# Editing a nanobody against an antibiotic biosynthesis monooxygenase

Our target was an antibiotic biosynthesis monooxygenase from Alphaproteobacteria.

Target sequence: MKRRGRRRARPLGRNRGGTGMLYLVATLKTVTGERAAVVAAARPCIEATRQEPGCLRYDLFESVTDPDLLTFIEAWEDEAALARHGTMPHVLAWRAASAPHRTTTQLEIIFPDRVEVR

Starting nanobody, numbered sequentially along the chain: QVQLQESGGGLVQAGGSLRLSCAASGRTGRIGAYGWFRQAPGTEREFVAAIIVSSGTTYYADSVKGRFTISIDKAKNTVYLQMNSLKPEDTAVYYCAAFRKIAPYEYKEYWGQGTQVTVSS

This is the structural model for those sequences.
């Protein structure tokens, strides 16, 4: 079993006093009726990404109110880990497979001052 | 902002070899990776191979590993796919892709027009 336990509060890091870790929220709009195709294309990418060094969280969520909206929520140990992720083969394959079914993507990159897990 | 032109496709007998080329032009300075993808009729475009520009690290689909080699000539902005021991199932249109960094953690993909590879039995 993976370690069970509470994560301690991290010391302040380099992002204006933050922890060094970062979150990424990617909001994707899909071509009407094609959200399921984007989800299917994402599954291998999600599985492989979770095995990357420095990946803390990685998952894809469907909007319950907008049938054409998906959101990735990711957490990365540091910016270098996220940068390496961008050119991994599972990410390139995901981009290629999903491209005909996506319209827009918005990225929010979040450098937290502190993260508490309860 | 990036144009890609593939060449080198054609008809070849099973067991033979072909070398594809992909010349990149335009705003090539922030390309982080190149890839080759292929699409047979009635299928989705599938990953074949990729190369990371900064490190030279290469990746291959399991179906081509040991038979295909991706390489890059950085001076010419040209990516190659050496395809050996070709099989009829390698028949497809082959597309070159460039993944250009447009923001710190964001890439945009650019595609060539494709080149047909036909492997006869």
């Amino acid at each position: 079993m993976k370690r069970r336990g509470r994560r301690r509060a991290r010391p302040l890091g380099r992002n204006r006093g933050g922890t060094g870790m970062l979150y990424l929220v990617a909001t994707l709009k899909t071509v009407t009726g094609e959200r399921a195709a984007v989800v299917a294309a994402a599954r291998p990418c999600i599985e492989a990404t979770r095995q990357e060094p420095g990946c803390l969280r990685y998952d894809l969520f469907e909007s319950v109110t907008d049938p054409d909206l998906l959101t990735f929520i990711e957490a990365w140990e540091d910016e270098a880990a996220l940068a390496r992720h961008g050119t991994m083969p599972h990410v390139l394959a995901w981009r290629a497979a999903s491209a005909p079914h996506r319209t827009t993507t918005q990225l929010e990159i979040i450098f937290p001052d502190r993260v508490e897990v309860r | 902002q990036v144009q890609l032109q593939e060449s080198g496709g054609g008809l070849v007998q099973a067991g033979g070899s072909l070398r594809l080329s992909c010349a990149a032009s335009g705003r090539t300075g922030r390309i982080g990776a190149y890839g080759w993808f292929r699409q047979a009729p009635g299928t989705e475009r599938e990953f074949v191979a990729a190369i990371i520009v900064s490190s030279g690290t290469t990746y291959y689909a399991d179906s081509v590993k040991g038979r295909f080699t991706i390489s890059i000539d950085k001076a010419k902005n040209t990516v190659y796919l050496q395809m050996n021991s070709l099989k009829p199932e390698d028949t497809a249109v082959y597309y070159c892709a460039a993944f250009r960094k447009i923001a710190p953690y964001e890439y945009k993909e650019y595609w060539g027009q494709g080149t047909q590879v036909t492997v006869s039995s």

The structures and binding effects were all computed, and only experiments could confirm them.

## Mutant 1

The double edit p.Ala33Val + p.Tyr105Phe was predicted to stabilize the complex, and this mutant became the parent sequence. In the binder's CDR1, Val33 kept alanine's contact with target Thr87. In CDR3, Phe105 gave up tyrosine's hydrogen bond to target Glu79 but rested against that residue, along with Leu82, Ala83 and Ile109. Binder framework residue Phe37 also gained a contact with target Leu92. Both edits added hydrophobic character, though this comparison could not divide the credit.

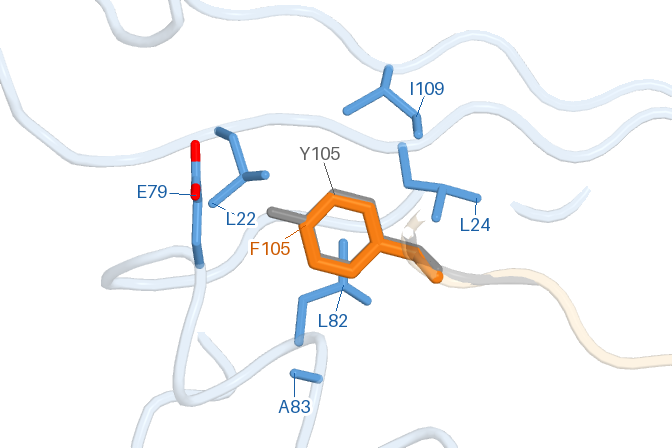
Here is p.Tyr105Phe near target Glu79, Leu82, Ala83 and Ile109, with the old side chain gray, the new one orange and target residues blue. Only one of the repeated predictions is pictured each time, with dashes for its possible hydrogen bonds; the text counts only contacts that most of the models share.

## Mutant 2

With p.Val33Gln + p.Phe99Leu + p.Glu109Tyr, predicted binding was far weaker. In the parent sequence, Val33 touched target Thr87, while in CDR3 Phe99 lay against target Leu92 and Arg95, and Glu109 formed salt bridges to target Arg95 and Arg102. The mutant could not be placed reliably. Losing the negative charge was one plausible cause among three changes.

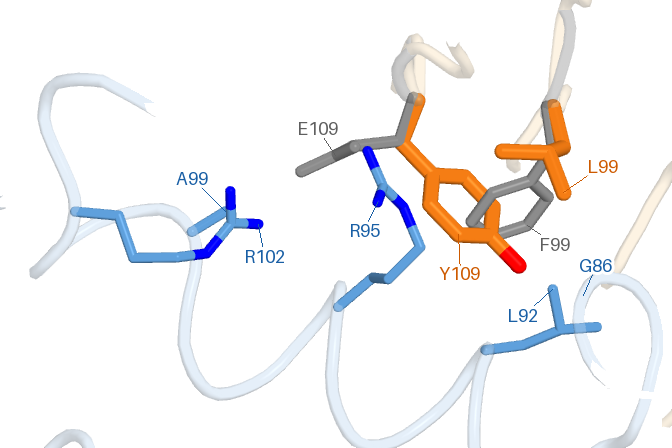
The edits p.Glu109Tyr + p.Phe99Leu are laid onto the parent pose near target Leu92, Arg95 and Arg102.

## Mutant 3

Next came p.Tyr59Trp + p.Phe99Trp, and the predicted effect was strongly negative. Binder Tyr59, in CDR2, had rested on target Met88 and Pro89, and binder Phe99 on target Leu92 and Arg95. Tryptophan's double ring may have been too bulky at either site, but no dependable structure emerged to show it.

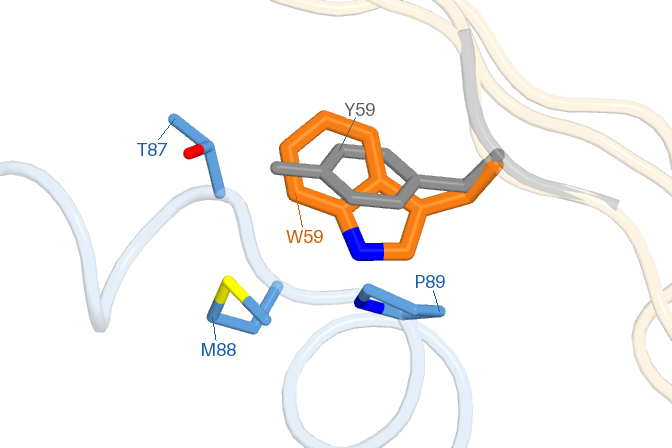
The edit p.Tyr59Trp is overlaid on the parent pose beside target Thr87, Met88 and Pro89.

## Mutant 4

The single mutant p.Phe99Tyr was predicted to bind much more weakly. It added just one hydroxyl to the ring that met target Leu92 and Arg95, yet the nanobody's placement became uncertain. A hydroxyl is costly to bury without a partner, and perhaps this version of the loop offered none.

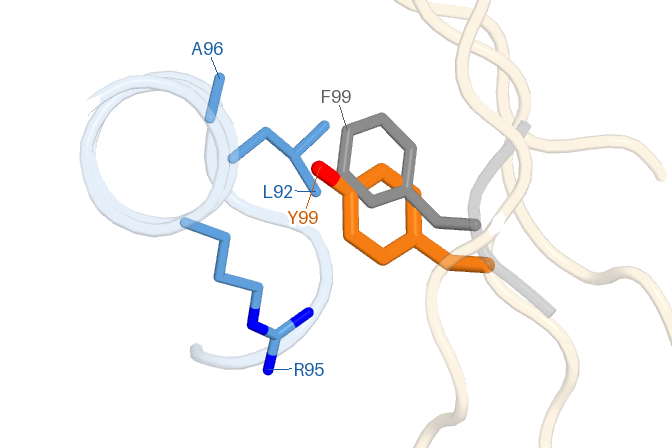
This view shows p.Phe99Tyr with target Leu92, Arg95 and Ala96.

## Mutant 5

Further along CDR3, p.Tyr107Asn was predicted to destabilize the complex severely. Binder Tyr107 had made a backbone hydrogen bond to target Arg95, and the mutant had no convincing binding arrangement. Asparagine could in principle make the same bond, so that contact alone did not explain the loss.

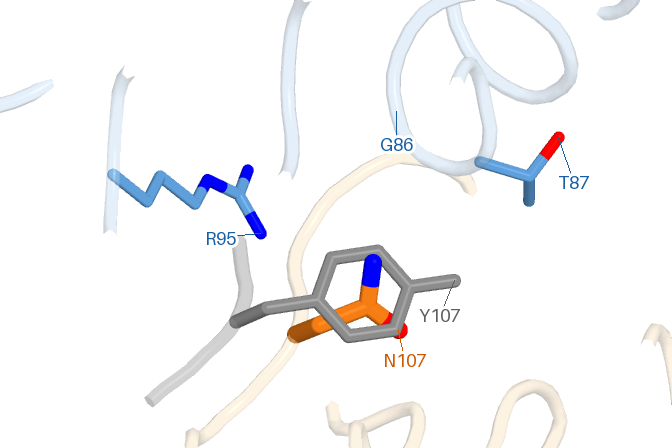
Target Gly86, Thr87 and Arg95 appear alongside p.Tyr107Asn.

## Mutant 6

Predicted binding was stronger with p.Glu109Asp, and the edit joined the parent sequence. Glutamate had paired with target Arg95 and Arg102; aspartate, one methylene shorter, kept only the salt bridge to Arg95. Elsewhere, binder Phe105 picked up target Leu22. Notice that a salt bridge was lost while the prediction improved. The shorter acid may have let the loop settle more comfortably.

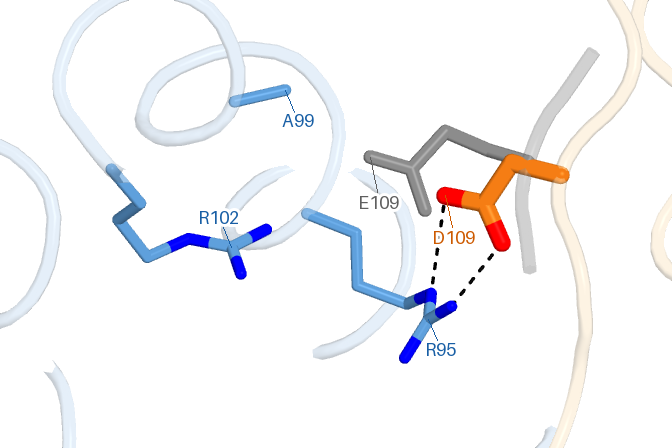
Here p.Glu109Asp is drawn with target Arg95, Ala99 and Arg102.

## Mutant 7

The combination p.Tyr59Val + p.Phe99Ile + p.Asp109His had a large negative predicted effect. Smaller branched side chains replaced the rings that had covered target Met88, Pro89 and Leu92, and histidine removed the acid paired with target Arg95. With no trustworthy model of the complex, these losses could not be weighed separately.

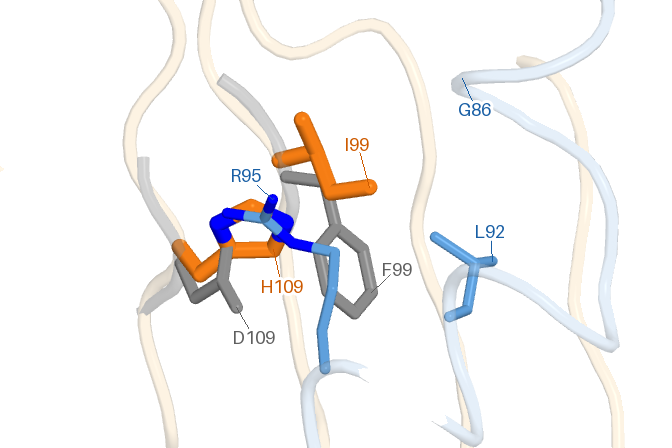
The edits p.Asp109His + p.Phe99Ile are set on the parent pose near target Gly86, Leu92 and Arg95.

## Mutant 8

The edit p.Phe99Tyr returned, now alongside binder Asp109, and predicted binding was far weaker. In this parent sequence, Phe99 leaned on target Leu92. Adding the hydroxyl again left the binding geometry unresolved, so shortening the acid had apparently not been enough to accommodate tyrosine.

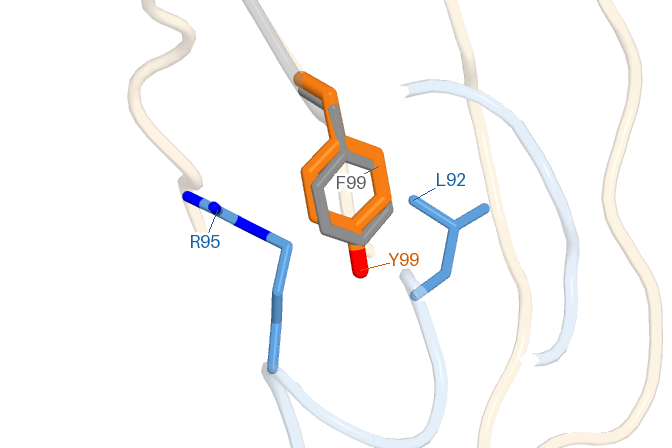
The edit p.Phe99Tyr is superimposed on the parent pose by target Leu92 and Arg95.

## Mutant 9

A nanobody carrying p.Ile52Leu + p.Tyr59Phe + p.Phe99Arg was predicted to bind far more weakly. In CDR2, Ile52 had touched target Thr87, and Tyr59 target Met88 and Pro89. Their replacements were conservative, whereas arginine brought a charge to the position facing target Leu92. That made it the natural suspect, although it was not isolated and the mutant's contacts were uncertain.

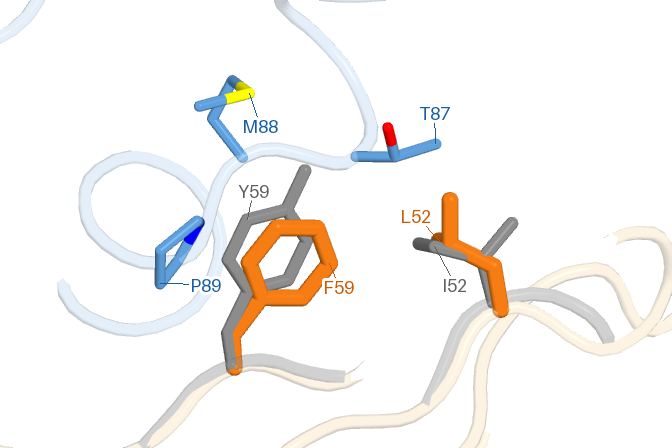
The edits p.Tyr59Phe + p.Ile52Leu are laid onto the parent pose beside target Thr87, Met88 and Pro89.

## Mutant 10

The charge reversal p.Lys108Glu left predicted binding essentially unchanged, and the parent sequence was retained. This CDR3 lysine had only grazed target Arg95, and glutamate made no consistent contact. An acid might seem attractive near an arginine, but this position probably engaged the target too little to benefit.

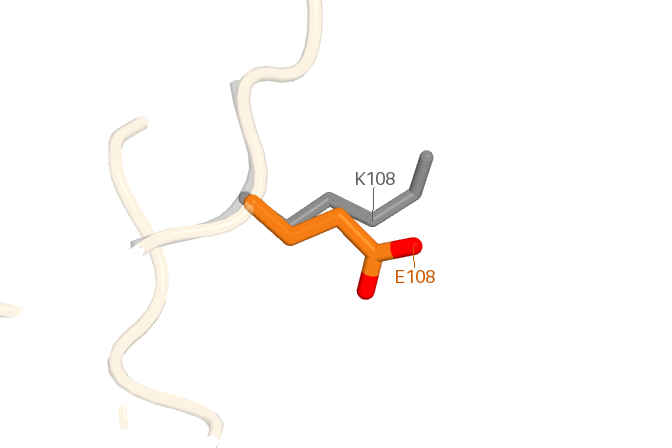
The edit p.Lys108Glu appears with no target residue close enough to draw.

## Mutant 11

The reversion p.Phe105Tyr was predicted to destabilize the complex. Tyrosine regained its hydrogen bond to target Glu79 and kept the contacts with target Leu82, Ala83 and Ile109, but no longer reached Leu22. This isolated one edit from mutant 1 and supported phenylalanine. On a mostly nonpolar patch, stripping water from the hydroxyl may have cost more than the bond returned.

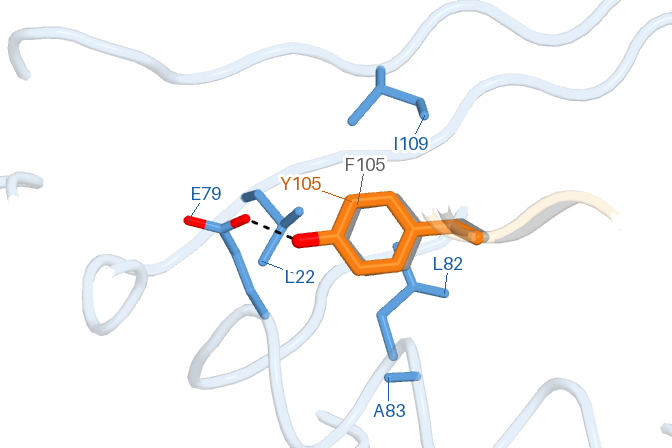
Here p.Phe105Tyr sits among target Leu22, Glu79, Leu82, Ala83 and Ile109.

## Mutant 12

For p.Ile52Thr + p.Tyr59His + p.Phe99Arg, the predicted effect was sharply negative. The original side chains had together covered target Thr87, Met88, Pro89 and Leu92. All three replacements were more polar, which likely suited this largely nonpolar stretch poorly, though no reliable complex was available to inspect.

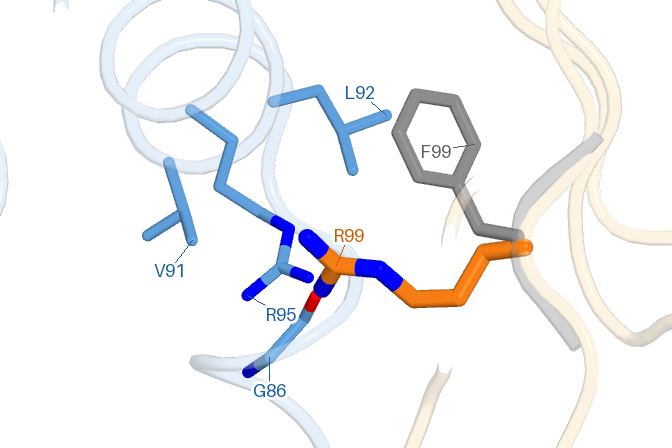
The edit p.Phe99Arg is placed on the parent pose near target Val91, Leu92 and Arg95.

## Mutant 13

Predicted binding became much weaker with p.Tyr107Val. In this parent sequence, Tyr107 lay against target Gly86 and Thr87 and made its backbone hydrogen bond to target Arg95. The mutant found no well-defined position. Valine is short and branches right beside the backbone, so it may have lost reach or altered the loop's shape.

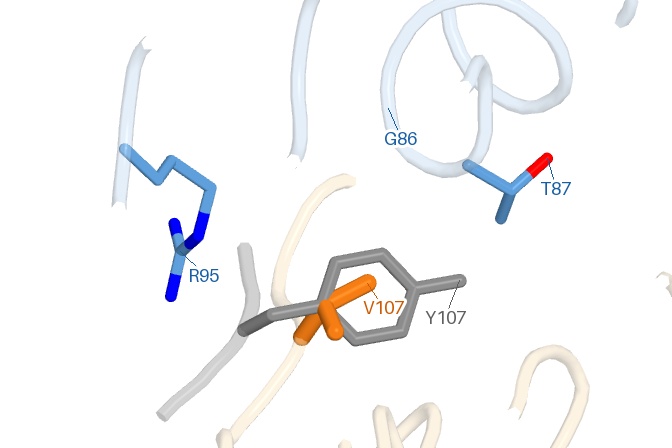
This view shows p.Tyr107Val with target Gly86, Thr87 and Arg95.

## Mutant 14

Together, p.Val33Thr + p.Ile52Thr were predicted to destabilize the complex greatly. Both original side chains had pressed against target Thr87. Afterward, binder Thr33 merely brushed target Thr87 and Leu92, and binder Thr52 held no lasting contact. Target Thr87 seemed to prefer hydrophobic neighbors, a reminder that threonine has a methyl group as well as a hydroxyl.

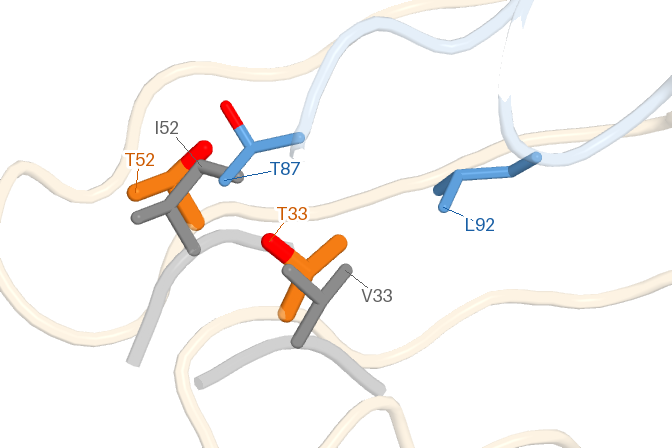
Target Thr87 and Leu92 are drawn with p.Val33Thr + p.Ile52Thr.

## Mutant 15

The mutant p.Phe105Trp + p.Tyr107Asn was predicted to bind much more weakly. Binder Trp105 lost its hold on the whole patch around target Leu82 and Ile109. Binder Asn107 only skimmed target Arg95 and Thr105, without tyrosine's packing or backbone bond, and binder Glu106 lost its contact with target Leu107. Changes across three consecutive residues suggested that this part of CDR3 had shifted relative to the target.

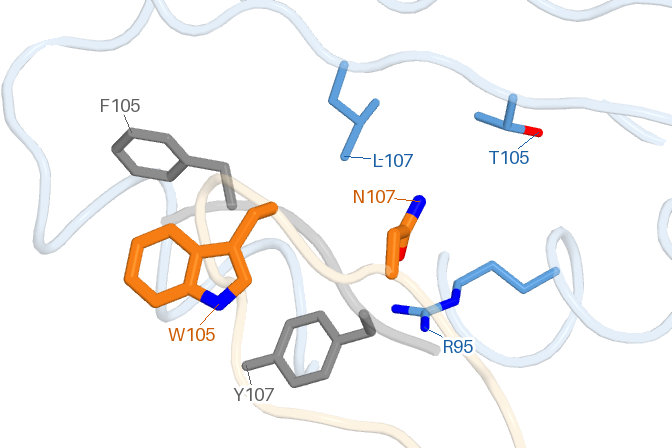
The edits p.Phe105Trp + p.Tyr107Asn appear near target Arg95, Thr105 and Leu107, with the old binder laid onto the new pose.

## Mutant 16

With p.Phe99Tyr + p.Tyr107Leu + p.Lys108Glu, the nanobody was predicted to bind more tightly, and all three edits entered the parent sequence. Binder Tyr99 kept the contact with target Leu92. Binder Leu107 preserved the backbone bond to target Arg95 but gave up the packing on Gly86 and Thr87. Binder Glu108 hardly met target Arg95, while framework Phe37 gained target Ala93.

Recall that p.Phe99Tyr alone had twice been strongly unfavorable, and p.Lys108Glu alone neutral. Perhaps leucine made room for the new tyrosine, but it was never tested alone, so the credit belonged to the combination.

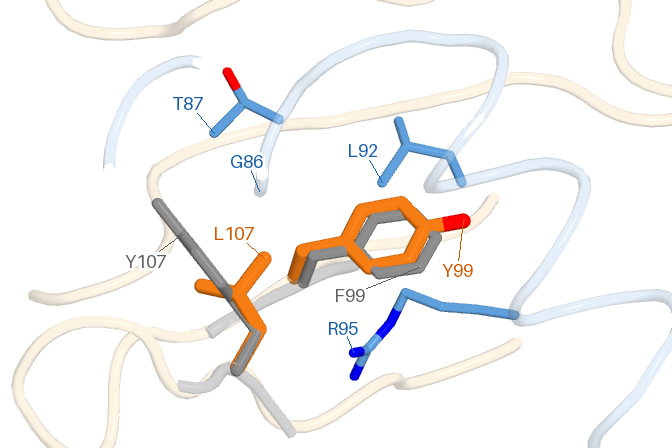
Here p.Tyr107Leu + p.Phe99Tyr are shown with target Gly86, Thr87, Leu92 and Arg95.

## Mutant 17

The predicted effect of p.Tyr99Gly was strongly negative. Removing the ring ended this position's contact with target Leu92. Binder Leu107 now touched target Gly86 and Thr87, and binder Asp109 reached target Leu92, but the backbone bond to target Arg95 disappeared, as did binder Phe37's contact with target Ala96. The ring apparently helped position its neighbors, and glycine's flexibility may have added to the disruption.

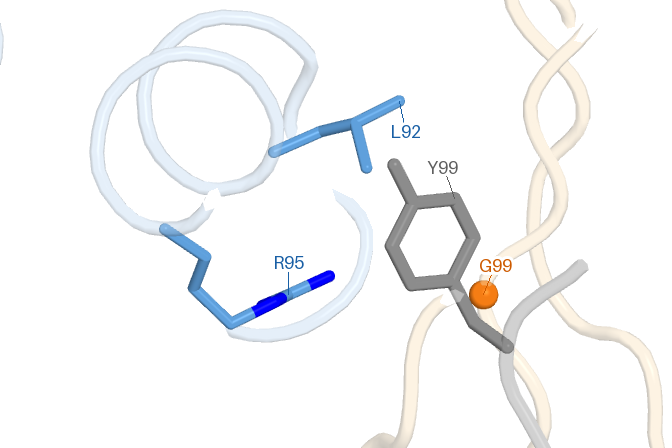
Target Leu92 and Arg95 appear beside p.Tyr99Gly.

## Mutant 18

After p.Phe105Val + p.Leu107Lys + p.Asp109Glu, predicted binding was far weaker. These edits shrank the side chain on target Glu79, Leu82, Ala83 and Ile109, put a positive charge near target Arg95, and lengthened the acid paired with that arginine. Each could have hurt, and the mutant's placement was too uncertain to distinguish them.

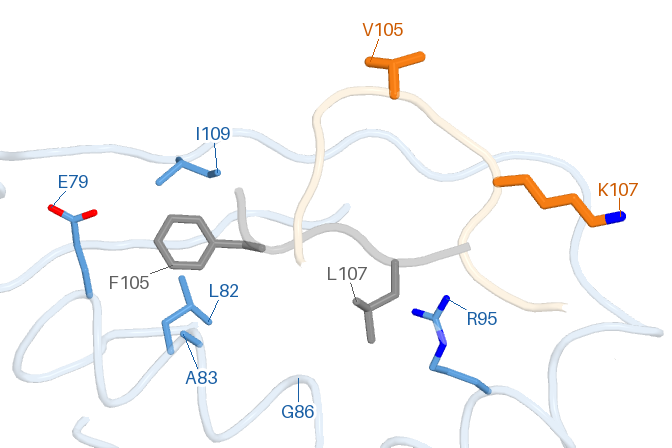
The edits p.Phe105Val + p.Leu107Lys are overlaid on the parent pose near target Glu79, Leu82, Arg95 and Ile109.

## Mutant 19

The set p.Tyr99Phe + p.Leu107Phe + p.Asp109Asn was predicted to destabilize the complex substantially. In the parent sequence, these positions supplied the contact with target Leu92 and both the backbone bond and the salt bridge to target Arg95. No credible arrangement emerged for the mutant. Binder Phe99 had been accepted earlier, so neutralizing the acid was a reasonable explanation, though the new pairing of rings could also have mattered.

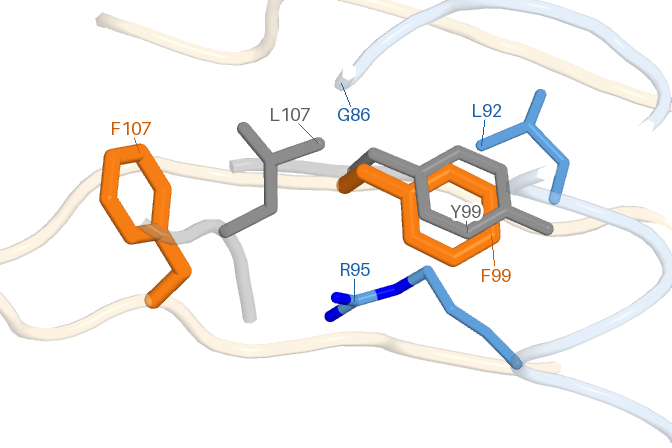
The edits p.Leu107Phe + p.Tyr99Phe are set on the parent pose beside target Gly86, Leu92 and Arg95.

## The final design and its lessons

The best design was mutant 16, predicted to bind far more tightly than the starting nanobody and modelled with a confident interface. It carried p.Ala33Val + p.Phe99Tyr + p.Tyr105Phe + p.Tyr107Leu + p.Lys108Glu + p.Glu109Asp.

Final sequence: QVQLQESGGGLVQAGGSLRLSCAASGRTGRIGVYGWFRQAPGTEREFVAAIIVSSGTTYYADSVKGRFTISIDKAKNTVYLQMNSLKPEDTAVYYCAAYRKIAPFELEDYWGQGTQVTVSS

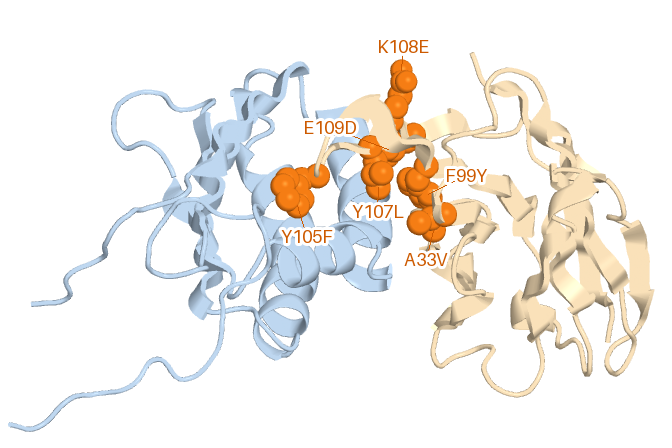
The whole final complex shows the target in pale blue, the binder in pale orange and the side chains that differ from the start as orange spheres.

So what did this target want? The predictions favored hydrophobic coverage of its mostly helical surface. Binder Val33 and Ile52 met target Thr87, and binder Tyr59 covered target Met88 and Pro89. The unedited framework contributed too, with Phe47 on target Pro89, Phe37 on target Leu92, Ala93 and Ala96, and Trp111 on target Ala96.

In CDR3, the predictions favored phenylalanine at 105 against the patch around target Leu82, even over a tyrosine that could hydrogen bond. They favored a short acid at 109 and a backbone bond from 107, both engaging target Arg95, and an aromatic ring at 99 against target Leu92. Binder positions 99 and 107 seemed best chosen together: Phe99 with Tyr107, or better, Tyr99 with Leu107 and Glu108. Position 108 by itself tolerated either charge.

The predictions disfavored glycine at binder position 99, Tyr99 alongside Tyr107, asparagine or valine at 107, and paired threonines at 33 and 52. Mutants that introduced tryptophan, put a positive charge at 99 or 107, or removed the acid at 109 also fared poorly, although those edits were only seen in combinations.